Engineer: The target is the preprotein translocase subunit SecB from Brevibacterium: MPRNESATAVLINVSLVGVVAQSKTLFGQEFDVQDGDDPKVELQVLSNEADDTSGFGVKLEISHTTSDMRISIEAVADYEGPLPEIGSEDLADLMEDSALPTLFPFVYEAFRSTAARLPGEQPIIPAKRPNFSNNA

The starting design is a 76-residue minibinder: MKVKIVARITEIERIDGGGIRLRAIIEIFDEDKTTKIDVEVEASNPDEDPYELLYRKLKKKSRNLGFLIWFLIFLR

Where do they meet?

Analyst: The binder's first strand pairs with the target strand carrying Val41, Leu43 and Val45. Its second helix lies against a hydrophobic surface including target Leu60, Ile62, Leu100 and Phe104, with binder Arg63 reaching the acidic Glu89, Asp93 and Glu96. All structures and binding changes here are computational predictions, not observations.

Engineer: What does Tyr55Trp + Phe74Tyr + Leu75Val do to the binder?

Analyst: Predicted binding is reduced. Position 55 has no consistent target contact either way. Tyr74 keeps target Phe104 but loses Pro126 and Lys128 through Pro130. The shorter Val75 keeps Ile62 but gives up His64 and Phe111. Thinner packing at the helix end is a plausible cause, and the starting design remains the running best.

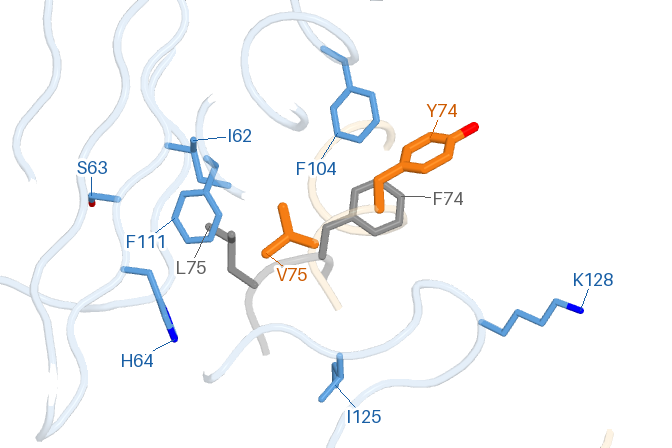
Phe74Tyr + Leu75Val near target Ile62, His64, Phe104 and Phe111, with old side chains gray, new ones orange and target residues blue. Here and below, any dashes link polar atoms that lie close in one sampled model; the description keeps to bonds found in a majority of the models.

Engineer: And Val6Phe + Arg63Lys + Phe74Tyr?

Analyst: This is predicted to weaken binding greatly, and the variant has no reliable placement on the target. Previously, binder Val6 lay against target Lys40 and Glu42, Arg63 formed salt bridges, and Phe74 touched Phe104. Without new contacts to compare, the responsible substitution is unclear.

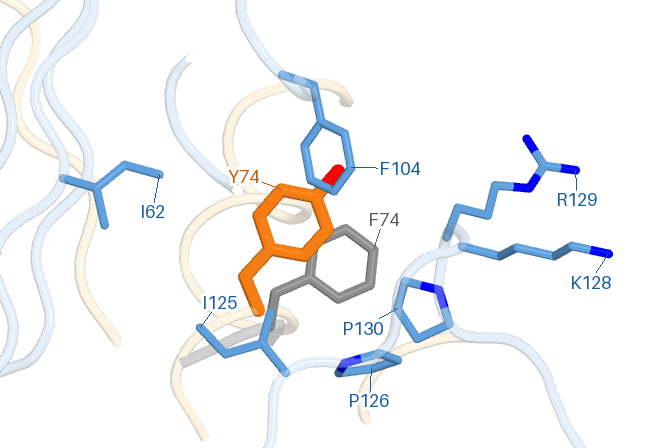
Phe74Tyr superimposed on the earlier pose, near target Phe104, Pro126 and Arg129.

Engineer: What about Asn64Leu + Phe67Leu + Phe71Ile, all in the second helix?

Analyst: Predicted binding is improved, making this the running best. Binder Asn64 touched target Met95, and Leu64 also reaches Leu43, putting a nonpolar side chain between nonpolar partners. Leu67 keeps Leu100 and adds Glu96. Ile71 loses Ile62 but retains Val41, Leu60, Leu100 and Phe104. Aliphatic side chains seem to suit this surface, though the three share the credit.

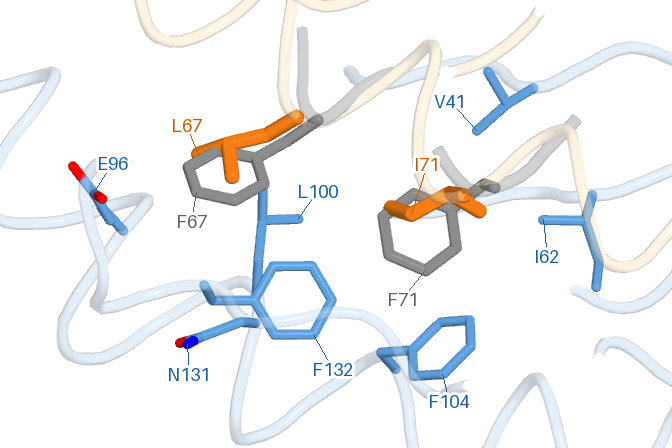
Phe71Ile + Phe67Leu beside target Val41, Glu96, Leu100 and Phe104.

Engineer: How does Val6Pro + Leu72Pro compare with that?

Analyst: It is expected to be a much weaker binder, with no dependable pose. Binder Val6 sat in the pairing strand, and Leu72 covered target Pro39, Lys40 and Val41. Proline lacks a backbone amide hydrogen and restricts the chain, so it could disrupt the strand, the helix or both.

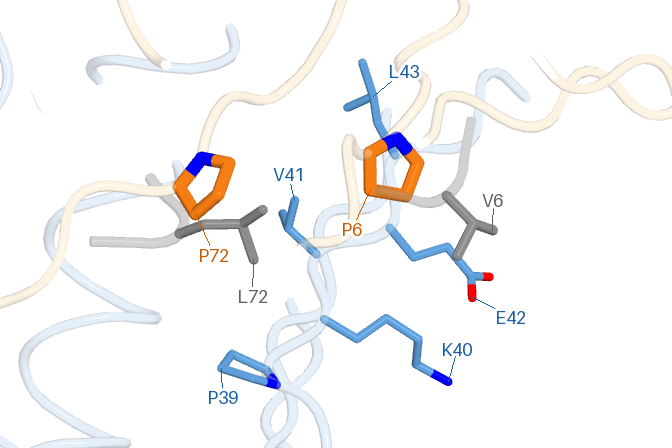
Leu72Pro + Val6Pro overlaid on the earlier pose, beside target Pro39 through Leu43.

Engineer: Does Arg8Lys + Phe74Leu + Arg76Lys change anything?

Analyst: Predicted binding is essentially unchanged, so the running best stays. Binder Lys8 touches target Lys40 as arginine did. Leu74 keeps Phe104 and trades Tyr108 and Arg129 for Pro126 and Ala127. The terminal residue only grazes the target either way. Position 74 apparently can do without an aromatic ring.

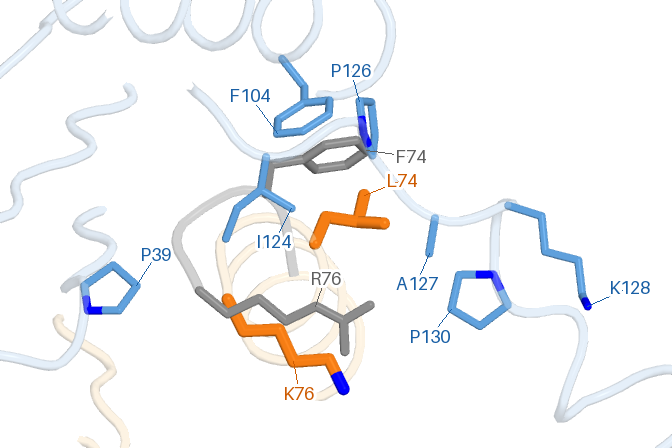
Phe74Leu + Arg76Lys near target Pro39, Phe104, Ile124 and Pro126.

Engineer: What happens with Leu64Tyr + Phe74Met?

Analyst: The modelled interface deteriorates. Binder Tyr64 leaves target Leu43 and Met95, instead hydrogen bonding to the backbone of Gly87 and Ser88 and touching Leu91 and Ala92. Met74 keeps Phe104 and Arg129, exchanging Tyr108 for Lys128 and Pro130. The new hydrogen bonds may not repay the loss of leucine's packing, although methionine could also contribute.

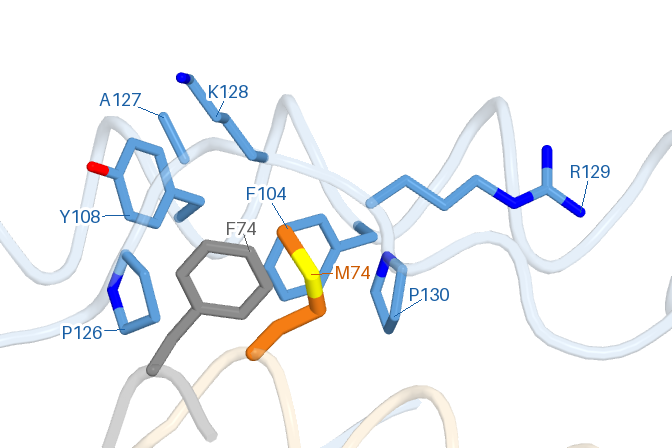
Phe74Met near target Phe104, Tyr108 and Lys128 through Pro130.

Engineer: And Ala7Gly + Arg63Pro?

Analyst: The pair is predicted to be very harmful. Binder Gly7 keeps the backbone hydrogen bond to target Val41, but Pro63 only brushes Ala92, and the salt bridges to Glu89, Asp93 and Glu96 disappear. Binder Leu72 also loses Pro39. Lost charge pairing, a distorted helix and a more flexible strand are all possible causes.

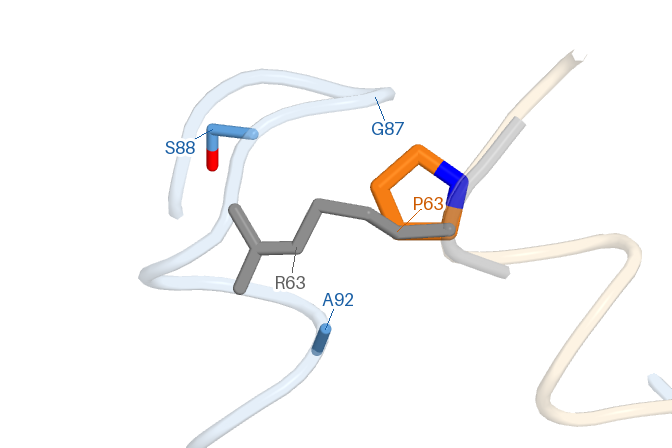
Arg63Pro near target Gly87, Ser88 and Ala92, with the old binder superimposed on the new pose.

Engineer: What does Thr10Lys do alone?

Analyst: It is predicted to be harmless but brings no clear gain, so it is not kept. Both side chains make only glancing contact with target Asp38. An opposite charge nearby does not guarantee a salt bridge, and none forms here.

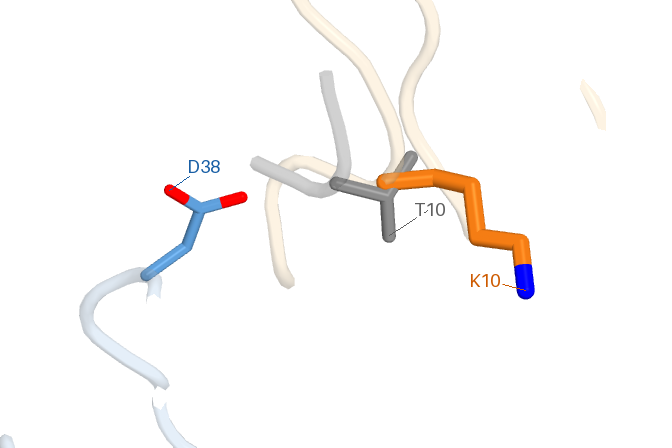
Thr10Lys beside target Asp38.

Engineer: How about Lys4Val + Ile5Lys in the first strand?

Analyst: Predicted binding is sharply reduced, and the pose becomes uncertain. Binder Lys4 lay against target Glu42 and Gln44, while Ile5 made a backbone hydrogen bond with Leu43. Neighboring strand side chains point in opposite directions, so this swap may put a charge on a face that needs to be nonpolar, while removing one beside Glu42.

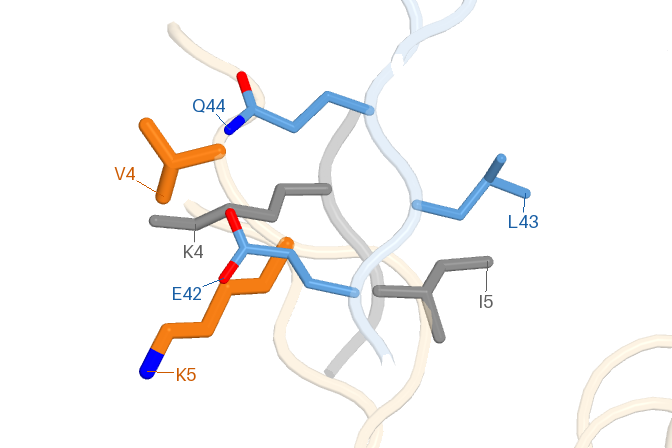
Lys4Val + Ile5Lys placed on the earlier pose, beside target Glu42, Leu43 and Gln44.

Engineer: And Leu72Lys by itself?

Analyst: This substitution is predicted to weaken binding greatly. Binder Lys72 gains a salt bridge to target Asp38 and a hydrogen bond to the Pro39 backbone, and other hydrogen bonds appear elsewhere. But of leucine's packing against Pro39, Lys40 and Val41, only Val41 remains, and binder Arg8 loses Lys40. Nonpolar cover here seems worth more than the added polar contacts.

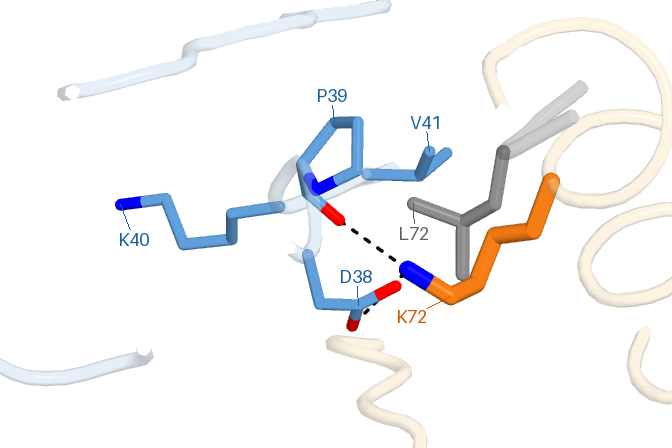
Leu72Lys beside target Asp38, Pro39, Lys40 and Val41.

Engineer: What follows from Leu64Gly?

Analyst: Predicted binding is reduced. Glycine has no side chain to reach target Leu43 and Met95, and it also tends to destabilize helices. Since nothing else changes, this shows that binder Leu64 contributes in the model, probably through packing, helix support or both.

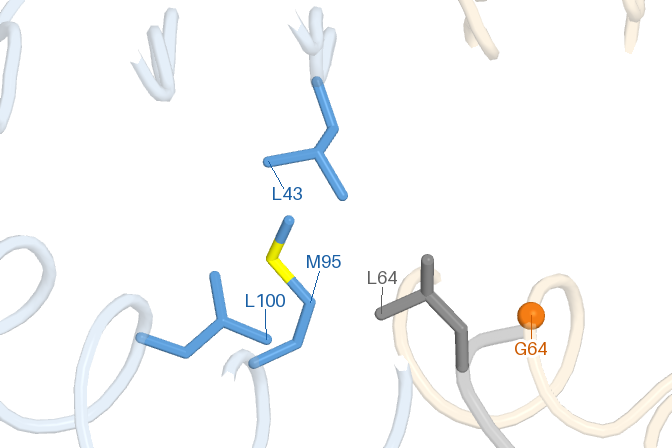
Leu64Gly near target Leu43, Met95 and Leu100.

Engineer: What about Lys4Glu + Arg63Lys?

Analyst: This variant is expected to be a weaker binder. Binder Glu4 still touches target Glu42 and Gln44, but now puts like charges together. Lys63 keeps salt bridges to Asp93 and Glu96 while losing Glu89 and Ala92. Either change could outweigh the contacts gained by binder Met1 and Lys2.

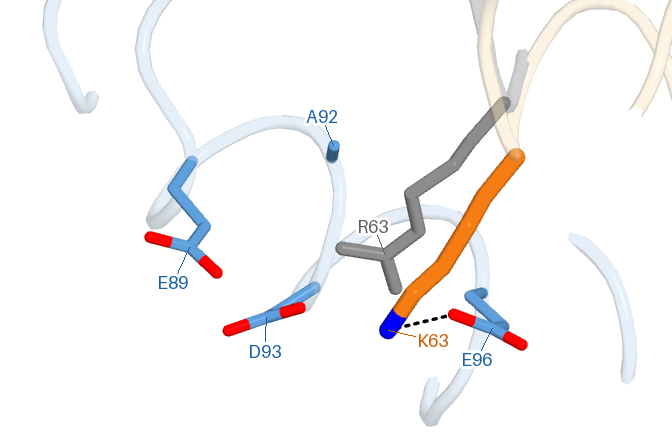
Arg63Lys near target Glu89, Ala92, Asp93 and Glu96.

Engineer: And Leu64Gly + Ile73Lys + Phe74Tyr?

Analyst: The combination is predicted to be harmful. Binder Gly64 again loses target Leu43 and Met95. Lys73 gives up a marginal contact with Pro126, and Tyr74 keeps Phe104 while trading Tyr108 and Arg129 for Pro126 and Pro130. Glycine alone already weakens predicted binding, so this says little about the other two.

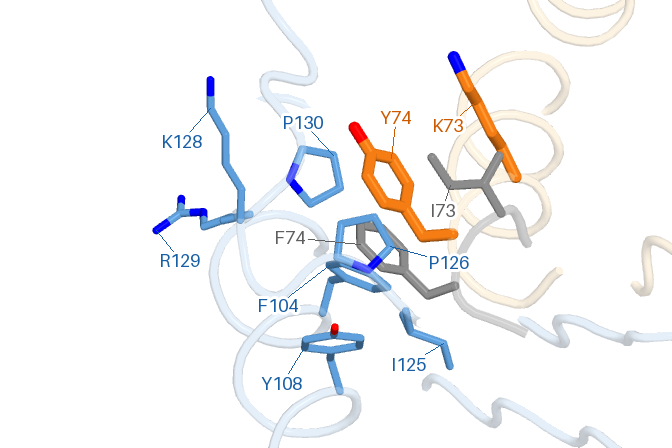
Phe74Tyr + Ile73Lys near target Phe104, Tyr108, Pro126 and Pro130.

Engineer: How does Phe74Gln + Leu75Ile fare?

Analyst: The modelled interface improves, and this becomes the running best. Binder Gln74 retains only target Phe104, losing Tyr108 and Arg129. Ile75 keeps Pro39 and Ile62 and picks up Tyr108. Isoleucine's branched shape may fit better once the neighboring ring is gone, but the two effects cannot be separated.

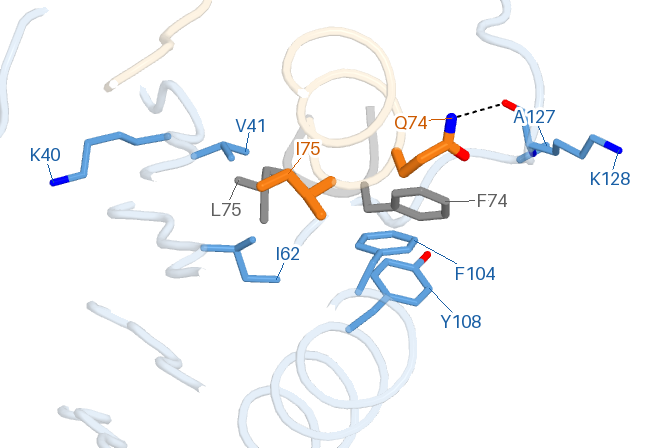
Leu75Ile + Phe74Gln near target Ile62, Phe104 and Tyr108.

Engineer: What does Ala7Leu do on that background?

Analyst: Predicted binding is about the same, and alanine stays. The backbone hydrogen bond to target Val41 persists, with no new packing from the larger side chain. Binder Ile9 gains a backbone hydrogen bond to Pro39, while Leu72 loses Lys40. Position 7 seems to engage the target mainly through its backbone.

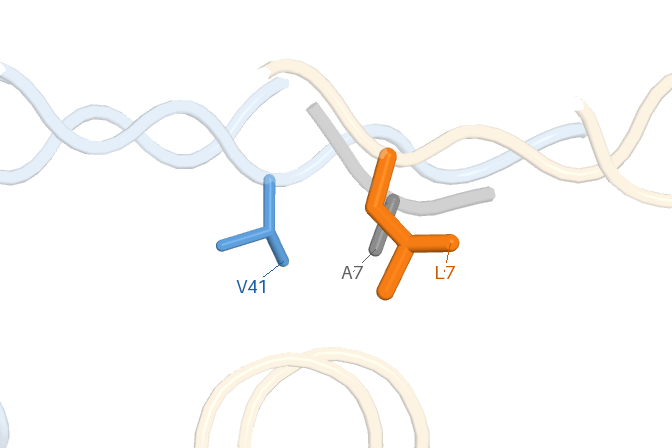
Ala7Leu beside target Val41.

Engineer: And Arg8Tyr + Ile20Thr + Ile71Val?

Analyst: Together they are predicted to be neutral and are not carried forward. Binder Tyr8 keeps target Lys40 and adds Gly36, while position 20 stays out of steady contact. The smaller Val71 loses Leu60 but holds Val41, Leu100 and Phe104, and binder Leu68 now reaches Val41. These changes may be individually minor or may cancel.

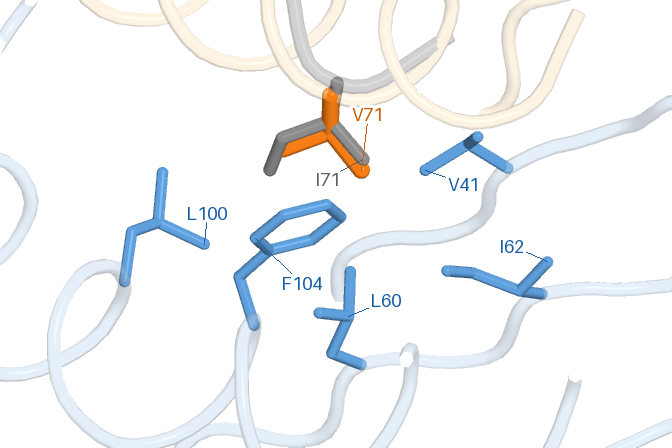
Ile71Val among target Val41, Leu60, Leu100 and Phe104.

Engineer: What about Asp30His, in the second strand?

Analyst: It is predicted to strengthen binding and joins the running best. Binder Asp30 had no lasting target contact, whereas His30 rests against target Ile86, in a loop. The ring plausibly adds packing, and removing a negative charge may also help against this acidic target.

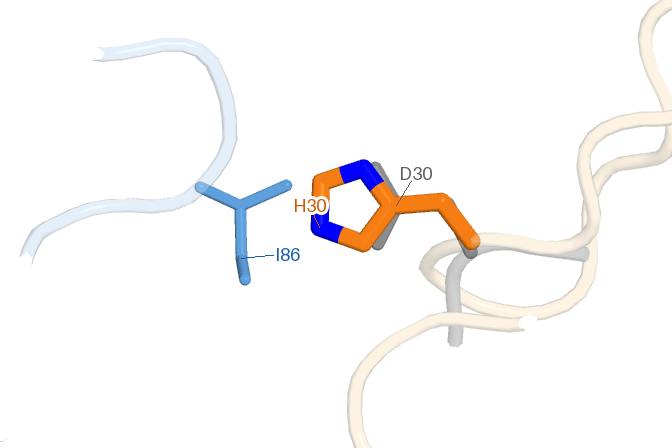
Asp30His beside target Ile86.

Engineer: And His30Ile + Leu67Ile + Trp70Val?

Analyst: The modelled interface deteriorates severely. Binder Ile30 still touches target Ile86, and Ile67 still touches Glu96 and Leu100. Val70, however, loses tryptophan's contact with Phe104 and only skims Phe132. That lost aromatic packing is the most visible suspect, though valine and isoleucine are also less favorable in helices than leucine.

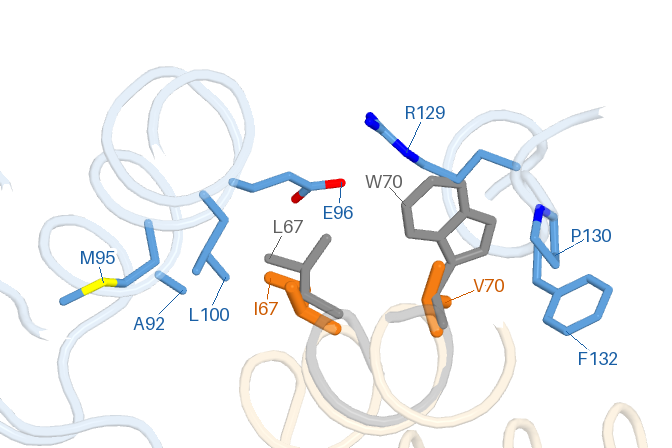
Leu67Ile + Trp70Val near target Glu96, Leu100 and Phe132.

Engineer: Which design is best overall?

Analyst: It carries Asp30His + Asn64Leu + Phe67Leu + Phe71Ile + Phe74Gln + Leu75Ile. Its modelled interface is confident, and it is expected to be a much stronger binder than the starting design. Its sequence is: MKVKIVARITEIERIDGGGIRLRAIIEIFHEDKTTKIDVEVEASNPDEDPYELLYRKLKKKSRLLGLLIWILIQIR

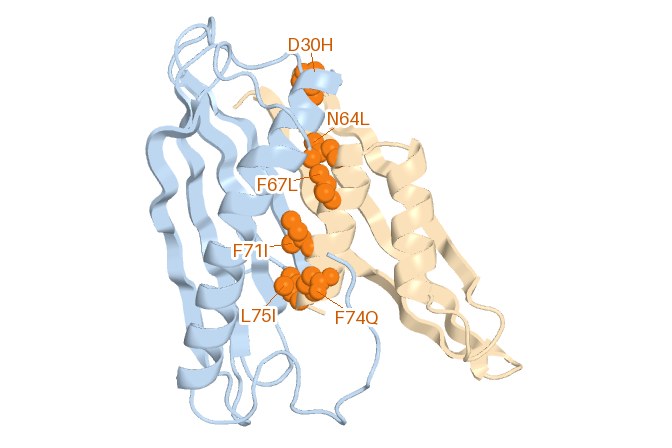
The final complex, with the target pale blue, the binder pale orange and side chains that differ from the start as orange spheres.

Engineer: So what does this target want from a binder?

Analyst: The predictions favor a paired strand beside a largely nonpolar helix face. Binder residues 2, 3, 5 and 7 supply backbone hydrogen bonds to target Val45, Leu43 and Val41. Positive side chains suit the acidic edges: Lys2 by target Asp52, Lys4 by Glu42, and Arg63 by Asp93 and Glu96. Binder His30 adds contact with Ile86.

On the helix, the clearest evidence supports leucine at 64, against target Leu43 and Met95, and at 72, against Pro39 through Val41. The best design also uses aliphatic residues at 67, 68, 71 and 75, with Trp70 against Phe104. Position 74 can be nonaromatic, even polar alongside Ile75.

The predictions argue against glycine at 64 and lysine at 72. Less directly, since these came in combinations, they disfavor proline in the pairing strand or helix, an acid at 4, a charge at 5 and a small residue at 70. New polar contacts are a poor trade here when they cost nonpolar packing.